# Antibody variants against Cas2

The target was the CRISPR-associated endoribonuclease Cas2 from Bacillales.

Target sequence: MRLIVMFDLPVQSSADQRNYRKFKKFLHINGYSMVQYSIYSKIVMNHSALQFQKKKLQVNLPTKGHITSLLVTEKQFANMEQHNRPVRQEEQIDTVERTIEL

Starting antibody Fv, numbered sequentially along each chain: VH: QVQLVQSGAEVKKPGASVKVSCKGSGYTFTRYFIHWVRQAPGQRLEWIGEILPLFGVAKYNQKFKGRVTLTVDISASTAYMELSSLRSEDTAVYYCARHKRLAPSILDIWGQGTLVTVSS VL: DVVMTQSPLSLPVTPGEPASISCRSSQSLVSSTGYSYLNWYLQKPGQSPQLLIYGASDRASGVPDRFSGSGSGTDFTLKISRVEAEDVGVYYCMQSLHSPYTFGQGTKVEIK

This is the structural model for those sequences.
């Protein structure tokens, strides 16, 4: 099973951008992998692991924006991979941490 | 331009099945939930269910349990609603609608509707 | 299921006059983050529903400012400050916090 986390967070202010990076860092540290821009997944092995991850997500929610989670089977996830397109540059563009070499 | 275009009107007998299509264009079809809503004559709008095309994951109103199936064809950018064991009270206009954001809150684009008539 | 109750069900209006539509839910529509999962739709004669208001109070793109939404918790209101002939149709509130999502009965606004 996979826990999918999808989000739409504001990025207008410096505070918003910090919250956005903090939430993405939380997902990375907790073993989520990016599927597409603002869509992350994590393999969960059983019901107890699922409940633990849901609680951890609840405690780490940003104060603004919309966040949705859903549980998918490995078959549903594999079906997505057959139809997925390459992650585009703009879909990866939380690149504020990238150094612009000039 | 963002559009949802549905299949044409259908007339069915009780006990039959119907499959209504909803083709999306002008946006990234896989990233937006598609909802299905119906309206019987003189009745309120009624939510049938939702599907996220990216994963093919659906949720249903329990009222339709076992009678409704939501599917997608990503290559055709088309969502489908199949309703089985039709009854006369299933006569309604069936709408598909796009969810504006990833969070389930806003149906911003609606299809034109598909009249399904169930009569003997 | 969350029951959505609209009042009035029929609202004949004179053009240029205000109109007000009430929507009540059997459960709170406010999430733990403070967002109100209450939307308003207008279905004009012979048309599909169109979004007017989301989040209880935010106007959708292209919706005139004579439309305003308010309320929180279980009690919500849609107001039209000056009704125009193009505003006729059936108004629905919808909740999208609790599955299954549910609509009010509709309020038919018509010119008298």
């Amino acid at each position: 099973m996979r826990l999918i986390v999808m989000f739409d967070l504001p990025v207008q202010s410096s505070a918003d951008q910090r919250n956005y990076r903090k939430f993405k860092k939380f997902l990375h540290i907790n073993g989520y992998s990016m599927v597409q821009y603002s869509i992350y997944s994590k393999i969960v092995m059983n019901h107890s692991a699922l409940q633990f991850q849901k609680k951890k997500l609840q405690v780490n929610l940003p104060t603004k924006g919309h966040i949705t989670s859903l549980l998918v089977t490995e078959k549903q996830f594999a079906n997505m991979e057959q139809h997925n397109r390459p992650v585009r540059q703009e879909e990866q563009i939380d690149t504020v941490e990238r150094t612009i070499e000039l | 331009q963002v559009q949802l275009v549905q299949s044409g009107a259908e007339v069915k007998k009780p006990g039959a099945s119907v499959k209504v299509s909803c083709k999306g264009s002008g946006y990234t079809f896989t990233r937006y939930f598609i909802h299905w809503v119906r309206q019987a004559p003189g009745q309120r709008l009624e939510w049938i269910g939702e599907i996220l095309p990216l994963f093919g994951v659906a949720k249903y109103n329990q009222k339709f349990k076992g009678r409704v199936t939501l599917t997608v064809d990503i290559s055709a950018s088309t969502a489908y609603m199949e309703l089985s064991s039709l009854r006369s009270e299933d006569t309604a206009v069936y709408y598909c609608a796009r969810h504006k954001r990833l969070a389930p809150s806003i149906l911003d684009i609606w299809g034109q509707g598909t009249l399904v008539t169930v009569s003997s | 299921d969350v029951v959505m109750t609209q009042s009035p069900l029929s609202l004949p209006v004179t053009p240029g006059e205000p109109a007000s539509i009430s929507c009540r839910s059997s459960q709170s529509l406010v999430s733990s983050t403070g967002y109100s999962y209450l939307n308003w739709y207008l279905q004009k004669p012979g048309q599909s529903p169109q979004l007017l208001i989301y989040g209880a109070s935010d106007r959708a793109s292209g919706v005139p400012d004579r439309f305003s939404g308010s309320g929180s918790g279980t009690d919500f209101t849609l107001k039209i400050s000056r009704v125009e002939a193009e505003d006729v149709g059936v108004y629905y509130c919808m909740q999208s916090l609790h599955s299954p999502y549910t609509f009010g009965q509709g309020t038919k606004v018509e010119i008298k």

All structures and outcomes described here were computed, and none was measured.

## Variant 1

Heavy-chain Y32->W/L102->I was combined with light-chain T33->S. Only L102 had steady contacts, with target M6 and F7. The variant was predicted to weaken binding relative to the starting design, which remained the template. It could not be placed reliably on Cas2, leaving the cause unclear.

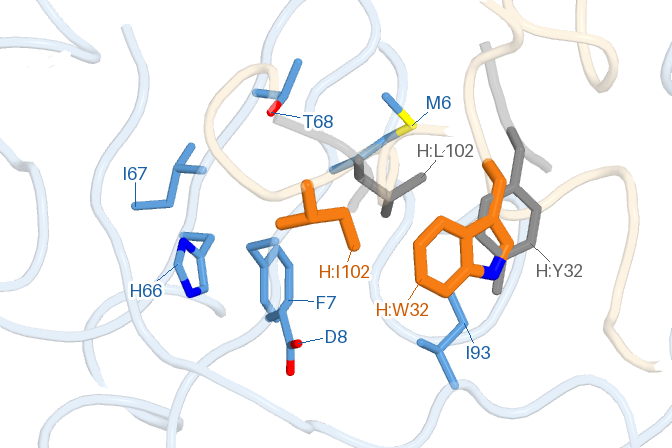
Heavy-chain L102->I/Y32->W near target M6, F7 and D8, with old side chains gray, new ones orange and target residues blue. Throughout, dashed lines are the polar contacts of just the one model drawn; the text goes by what most predictions agree on, which may be fewer bonds.

## Variant 2

The changes were heavy-chain R31->N/F55->S/A103->L. R31 had hydrogen-bonded to target Q36 and the Y37 backbone, F55 had nestled against target I4, V72, F77 and M80, and A103 had grazed target H66. Predicted affinity fell. No dependable pose emerged, but a small, polar serine would probably cover that hydrophobic patch poorly.

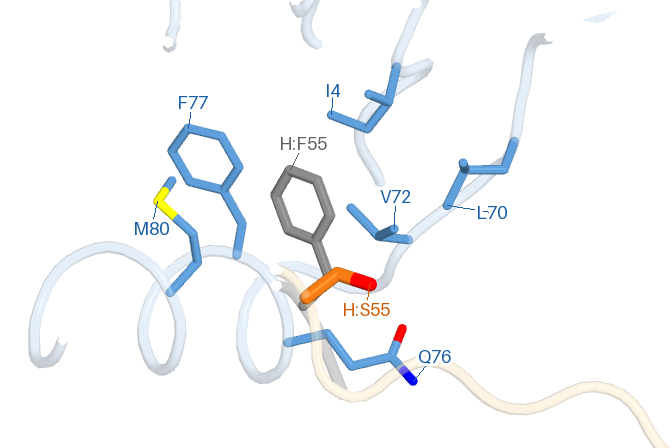
Heavy-chain F55->S, overlaid on the template's pose, with target I4, V72, F77 and M80.

## Variant 3

Heavy-chain R31->F/G56->H/R101->Q replaced the same hydrogen-bonding arginine and two residues that brushed target Q76 and D8, respectively. This was expected to be a weaker binder. Its placement was uncertain, though phenylalanine's inability to supply arginine's hydrogen bonds may have contributed.

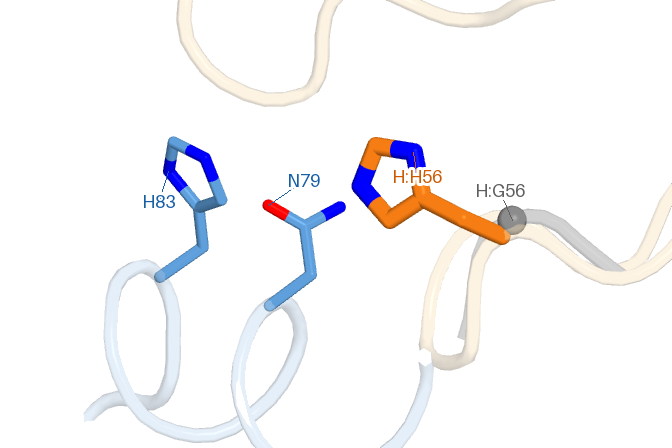
Heavy-chain G56->H, overlaid on the template's pose, with target N79 and H83.

## Variant 4

Heavy-chain R31->E/F33->D/G56->P altered positions 31 and 56 along with F33, which had rested against target M6. The changes were predicted to destabilize the complex. Without a reliable structure, possible reasons included a charge beside nonpolar methionine and a proline constraining CDR-H2.

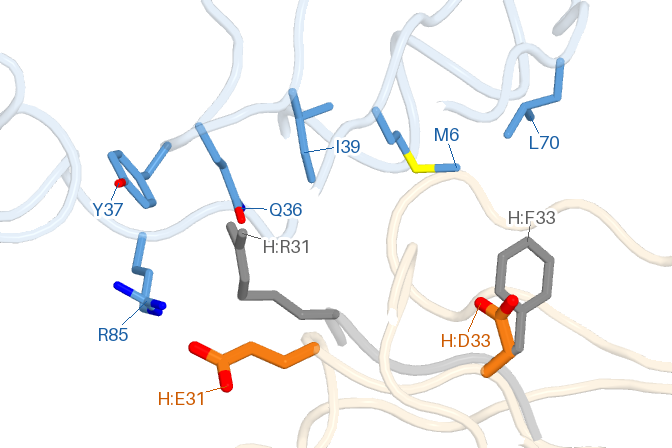
Heavy-chain R31->E/F33->D, overlaid on the template's pose, with target M6, Q36 and Y37.

## Variant 5

Heavy-chain L102->I/P104->I accompanied light-chain T33->S. In CDR-H3, L102 had contacted target M6 and F7, while the other two residues had no steady partner. Predicted affinity rose sharply, and this variant became the template.

The antibody shifted. Heavy-chain I102 touched target M6, F7 and S38, and heavy-chain I104 reached target H66. Heavy-chain R101 settled against target D8, while heavy-chain A103 met target F7 and made a backbone hydrogen bond to D8. Removing proline may have freed the loop to fit this strand. Variant 1 shared the other two changes, which pointed toward P104->I without isolating it.

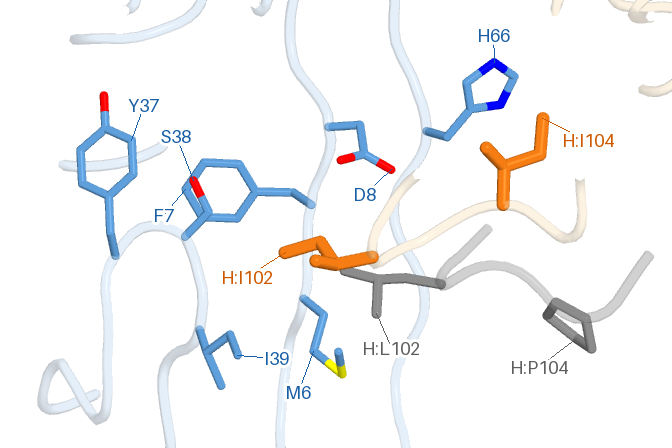
Heavy-chain L102->I/P104->I with target M6, F7, D8, S38 and H66.

## Variant 6

Next came heavy-chain F55->Y/R101->L/I102->V. F55 had occupied the hydrophobic patch, R101 had lain against target D8, and I102 had touched target M6, F7 and S38. A much weaker binder was expected. No trustworthy pose was found, but burying a hydroxyl or removing a positive charge beside aspartate could have been costly.

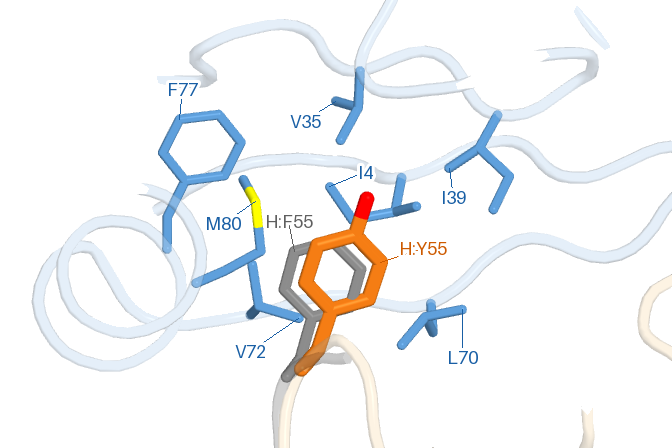
Heavy-chain F55->Y, overlaid on the template's pose, with target I4, V72, F77 and M80.

## Variant 7

Heavy-chain T30->S/Y32->W/H99->N involved residues with little direct contact: only T30 grazed the target, at Q36. The changes were predicted to strengthen binding and were carried into the template.

None of the new residues touched Cas2 steadily, so the benefit was probably indirect. As the pose shifted, heavy-chain R31 gained a hydrogen bond to target S38, and heavy-chain A103 reached target T68. Heavy-chain L52 and I102 lost their packing against target M6 and S38, respectively. The template now held every change from variant 1, suggesting that their effects depended on the surrounding sequence.

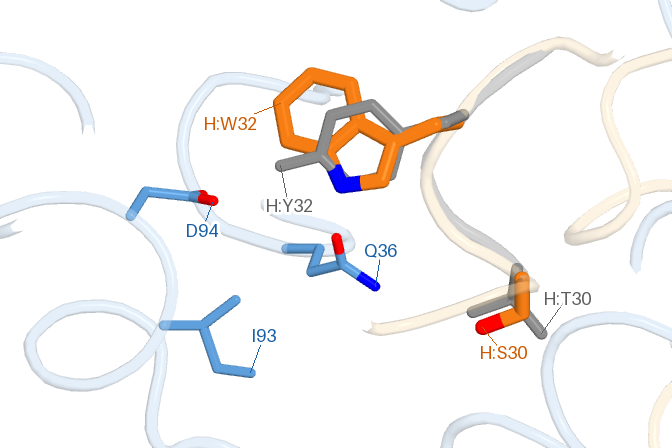
Heavy-chain Y32->W/T30->S with target Q36, I93 and D94.

## Variant 8

The changes were heavy-chain L54->K/R101->S/I104->P. L54 had contacted target M80 and N84, and R101 target D8. I104 had touched target H66 and hydrogen-bonded through its backbone to D8. Predicted affinity fell steeply. The geometry was unresolved, but lysine may have suited M80 poorly, and proline both restricts the backbone and lacks an amide hydrogen.

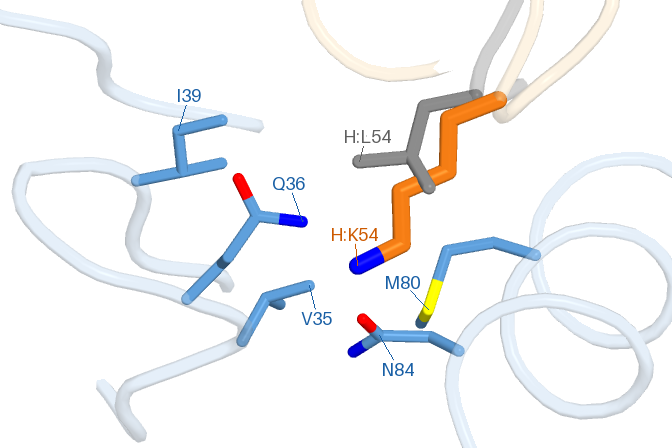
Heavy-chain L54->K, overlaid on the template's pose, with target M80 and N84.

## Variant 9

Heavy-chain F55->T/K100->T/A103->H came next. F55 had covered the hydrophobic patch, now including target I39, and K100 had no steady partner. A103 had fitted against target F7, D8, H66, I67 and T68, with a backbone hydrogen bond to D8. The combination was predicted to destabilize the complex greatly. No convincing pose resulted; histidine may have crowded alanine's niche while threonine underfilled the patch.

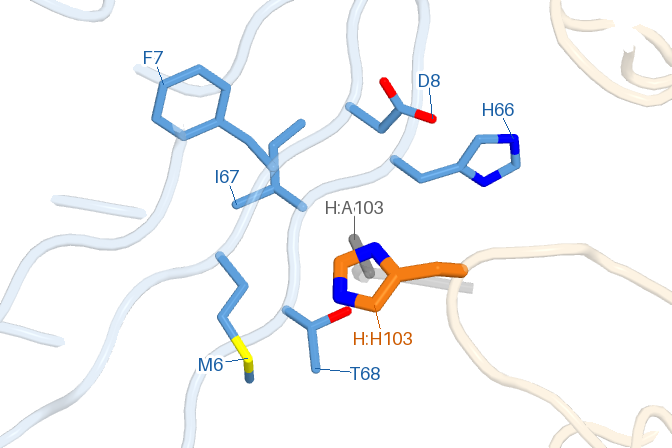
Heavy-chain A103->H with target F7, D8, H66, I67 and T68.

## Variant 10

Heavy-chain L52->F/F55->E/V57->I lay entirely within CDR-H2. L52 had brushed target M6, F55 had filled the patch, and V57 had touched target V72. Binding was predicted to weaken greatly. Although the complex could not be modelled confidently, placing a carboxylate among hydrophobic side chains was a plausible penalty.

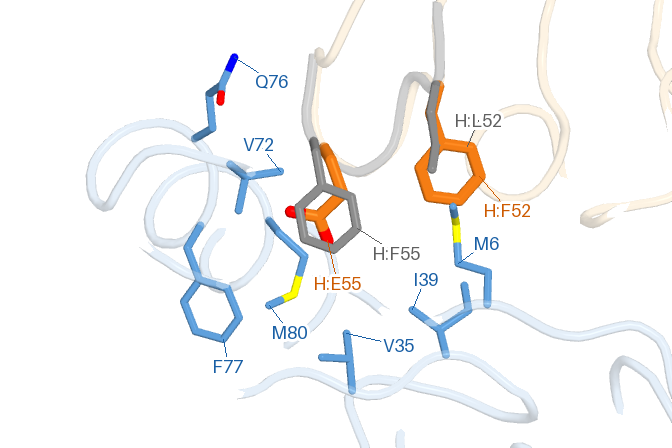
Heavy-chain F55->E/L52->F, overlaid on the template's pose, with target M6, V72, F77 and M80.

## Variant 11

Heavy-chain W32->Y/F55->L/R101->F replaced a tryptophan without steady contacts, the ring in the patch and the arginine beside target D8. This was expected to be a far weaker binder.

In a shifted pose, heavy-chain L55 kept target I4 and M80 but lost I39, V72 and F77, suggesting that size and shape mattered alongside hydrophobicity. Heavy-chain F101 still met target D8, but neighboring I102 and A103 lost packing against target F7 and D8, respectively.

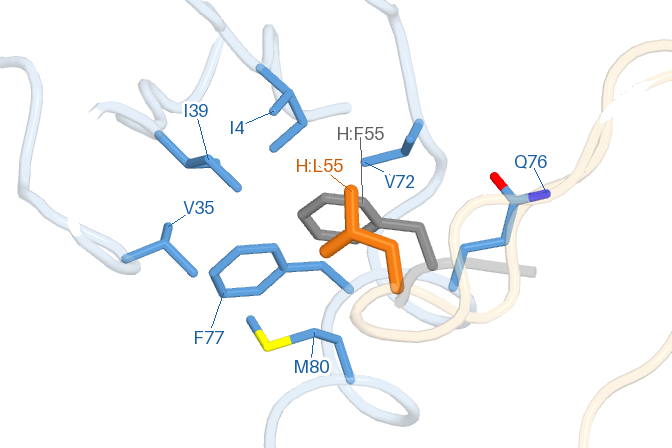
Heavy-chain F55->L with target I4, I39, V72, F77 and M80.

## Variant 12

Heavy-chain F33->R/L52->F/F55->Y was tried next. F33 had lightly touched target M6 and L70, L52 had grazed M6, and F55 had sat in the patch. Predicted affinity dropped sharply. With no reliable placement, added charge and bulk near this nonpolar surface offered only a tentative explanation.

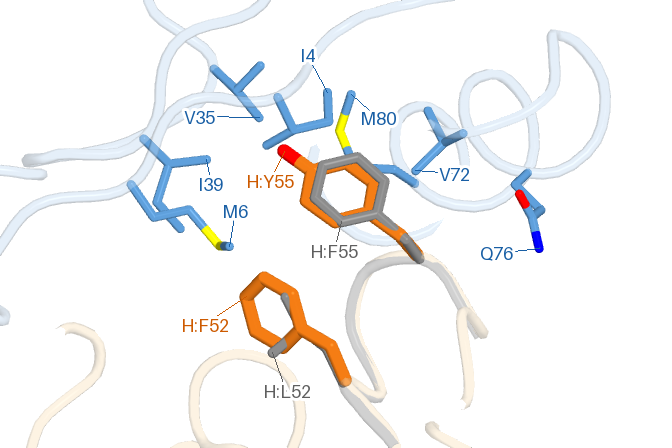
Heavy-chain F55->Y/L52->F, overlaid on the template's pose, with target I4, M6, V72 and M80.

## Variant 13

Heavy-chain R31->N/R101->G was paired with light-chain S33->N. R31 had hydrogen-bonded to target Q36, S38 and the Y37 backbone while touching I39. R101 had contacted target D8, and S33 had skimmed target G65 and H66. The changes were predicted to destabilize the complex severely.

Heavy-chain N31 kept only the bond to target Q36, heavy-chain G101 scarcely reached target D8, and CDR-H3 lost further packing against target F7 and D8. Light-chain N33 gained hydrogen bonds to target H66 and the G65 backbone, apparently too little to compensate.

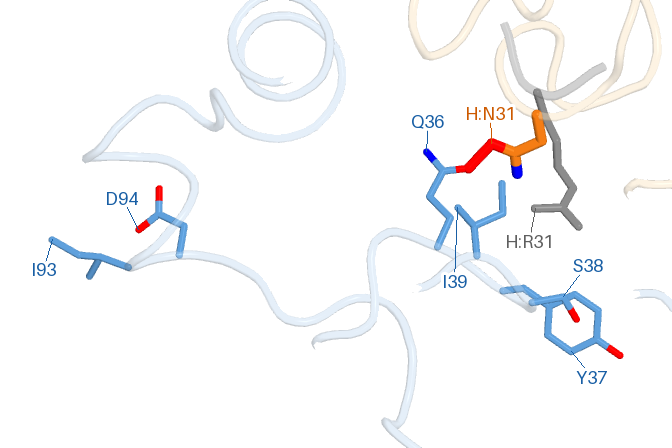
Heavy-chain R31->N with target Q36, Y37, S38 and I39.

## Variant 14

Heavy-chain R31->I/W32->Y/R101->S replaced the arginines facing target Q36–I39 and D8, plus the tryptophan without a steady partner. A weaker binder was expected.

The pose moved, with heavy-chain I31 touching only target I39 and heavy-chain S101 hydrogen-bonding to target D8. Heavy-chain I102 and A103 lost their backbone bonds to D8. Serine's new bond probably could not offset those lost from both loops.

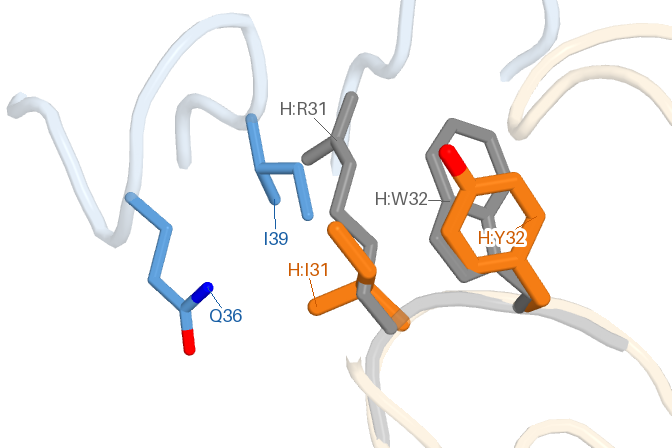
Heavy-chain R31->I/W32->Y with target Q36 and I39, the template overlaid on the variant's pose.

## Variant 15

Heavy-chain W32->Y/I104->P and light-chain S33->T restored three starting residues. W32 had lacked steady contacts, I104 had engaged target D8 and H66, and S33 had brushed target G65 and H66. Predicted affinity fell greatly.

In the shifted complex, heavy-chain P104 touched target H66 and I100, and light-chain T33 bonded to the backbone of target L102. Heavy-chain positions 102 and 104 lost their backbone bonds to target D8, and heavy-chain R31 lost its bond to target S38. As in variants 5 and 8, proline seemed the poorer fit for this loop.

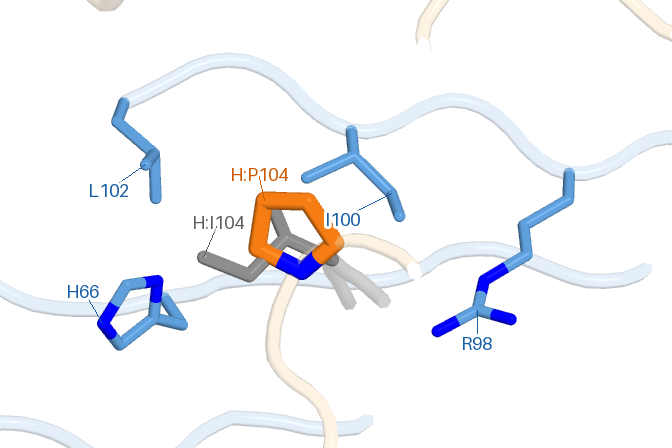
Heavy-chain I104->P with target H66, I100 and L102, the template overlaid on the variant's pose.

## Variant 16

The changes were heavy-chain F33->R/L54->G/K100->R. F33 had grazed target M6 and L70, L54 had leaned on target M80 and N84, and K100 had no steady contact. They were predicted to weaken binding markedly. The pose was uncertain, but glycine would have removed leucine's packing, and charge at position 33 may again have been unwelcome.

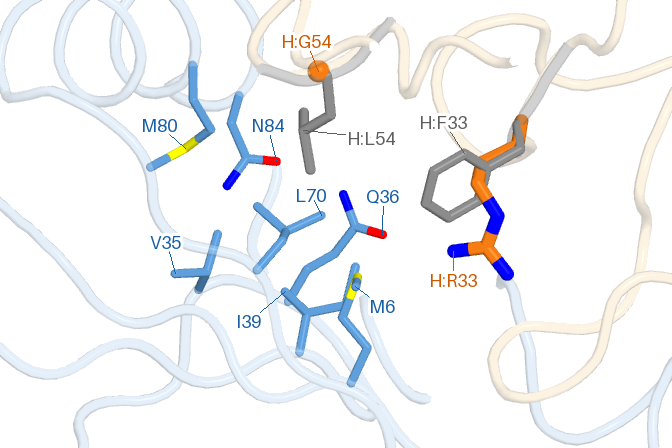
Heavy-chain L54->G/F33->R, overlaid on the template's pose, with target M6, L70, M80 and N84.

## What the predictions favored

Variant 7 was the best design, carrying heavy-chain T30->S/Y32->W/H99->N/L102->I/P104->I and light-chain T33->S. It was expected to bind far more strongly than the starting design, and its interface was modelled with moderate confidence.

Final sequence: VH: QVQLVQSGAEVKKPGASVKVSCKGSGYTFSRWFIHWVRQAPGQRLEWIGEILPLFGVAKYNQKFKGRVTLTVDISASTAYMELSSLRSEDTAVYYCARNKRIAISILDIWGQGTLVTVSS VL: DVVMTQSPLSLPVTPGEPASISCRSSQSLVSSSGYSYLNWYLQKPGQSPQLLIYGASDRASGVPDRFSGSGSGTDFTLKISRVEAEDVGVYYCMQSLHSPYTFGQGTKVEIK

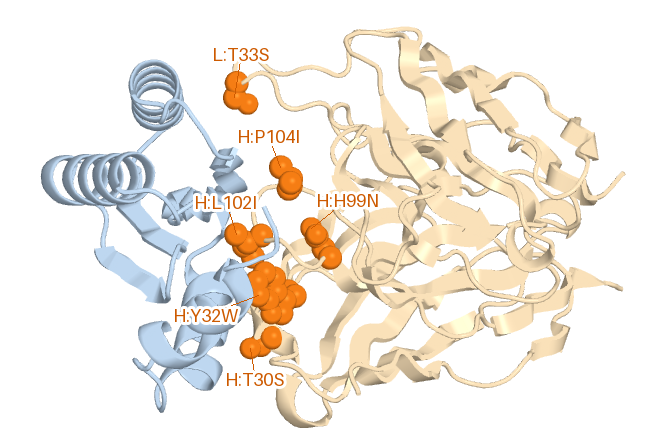
The whole final complex, with Cas2 pale blue, the antibody pale orange and side chains differing from the start as orange spheres.

Because changes always came in groups, preferences at individual positions remained inferences. In CDR-H2, the predictions favored phenylalanine at heavy-chain 55, against target I4, I39, V72, F77 and M80, supported by aliphatic heavy-chain L54 and V57. At heavy-chain 31 they favored arginine, long enough to hydrogen-bond across target Q36, Y37 and S38.

In CDR-H3, they favored heavy-chain R101 beside target D8, followed by I102, a small A103 and I104, whose backbones all bonded to that same target residue. Light-chain Y35 and Y37 met target H66, and heavy-chain I74 met target H83, though these positions were never varied.

On the heavy chain, the predictions argued against smaller or more polar residues at 55, losing arginine at 31 or 101, losing leucine at 54, charge at 33, bulk at 103 and proline at 104.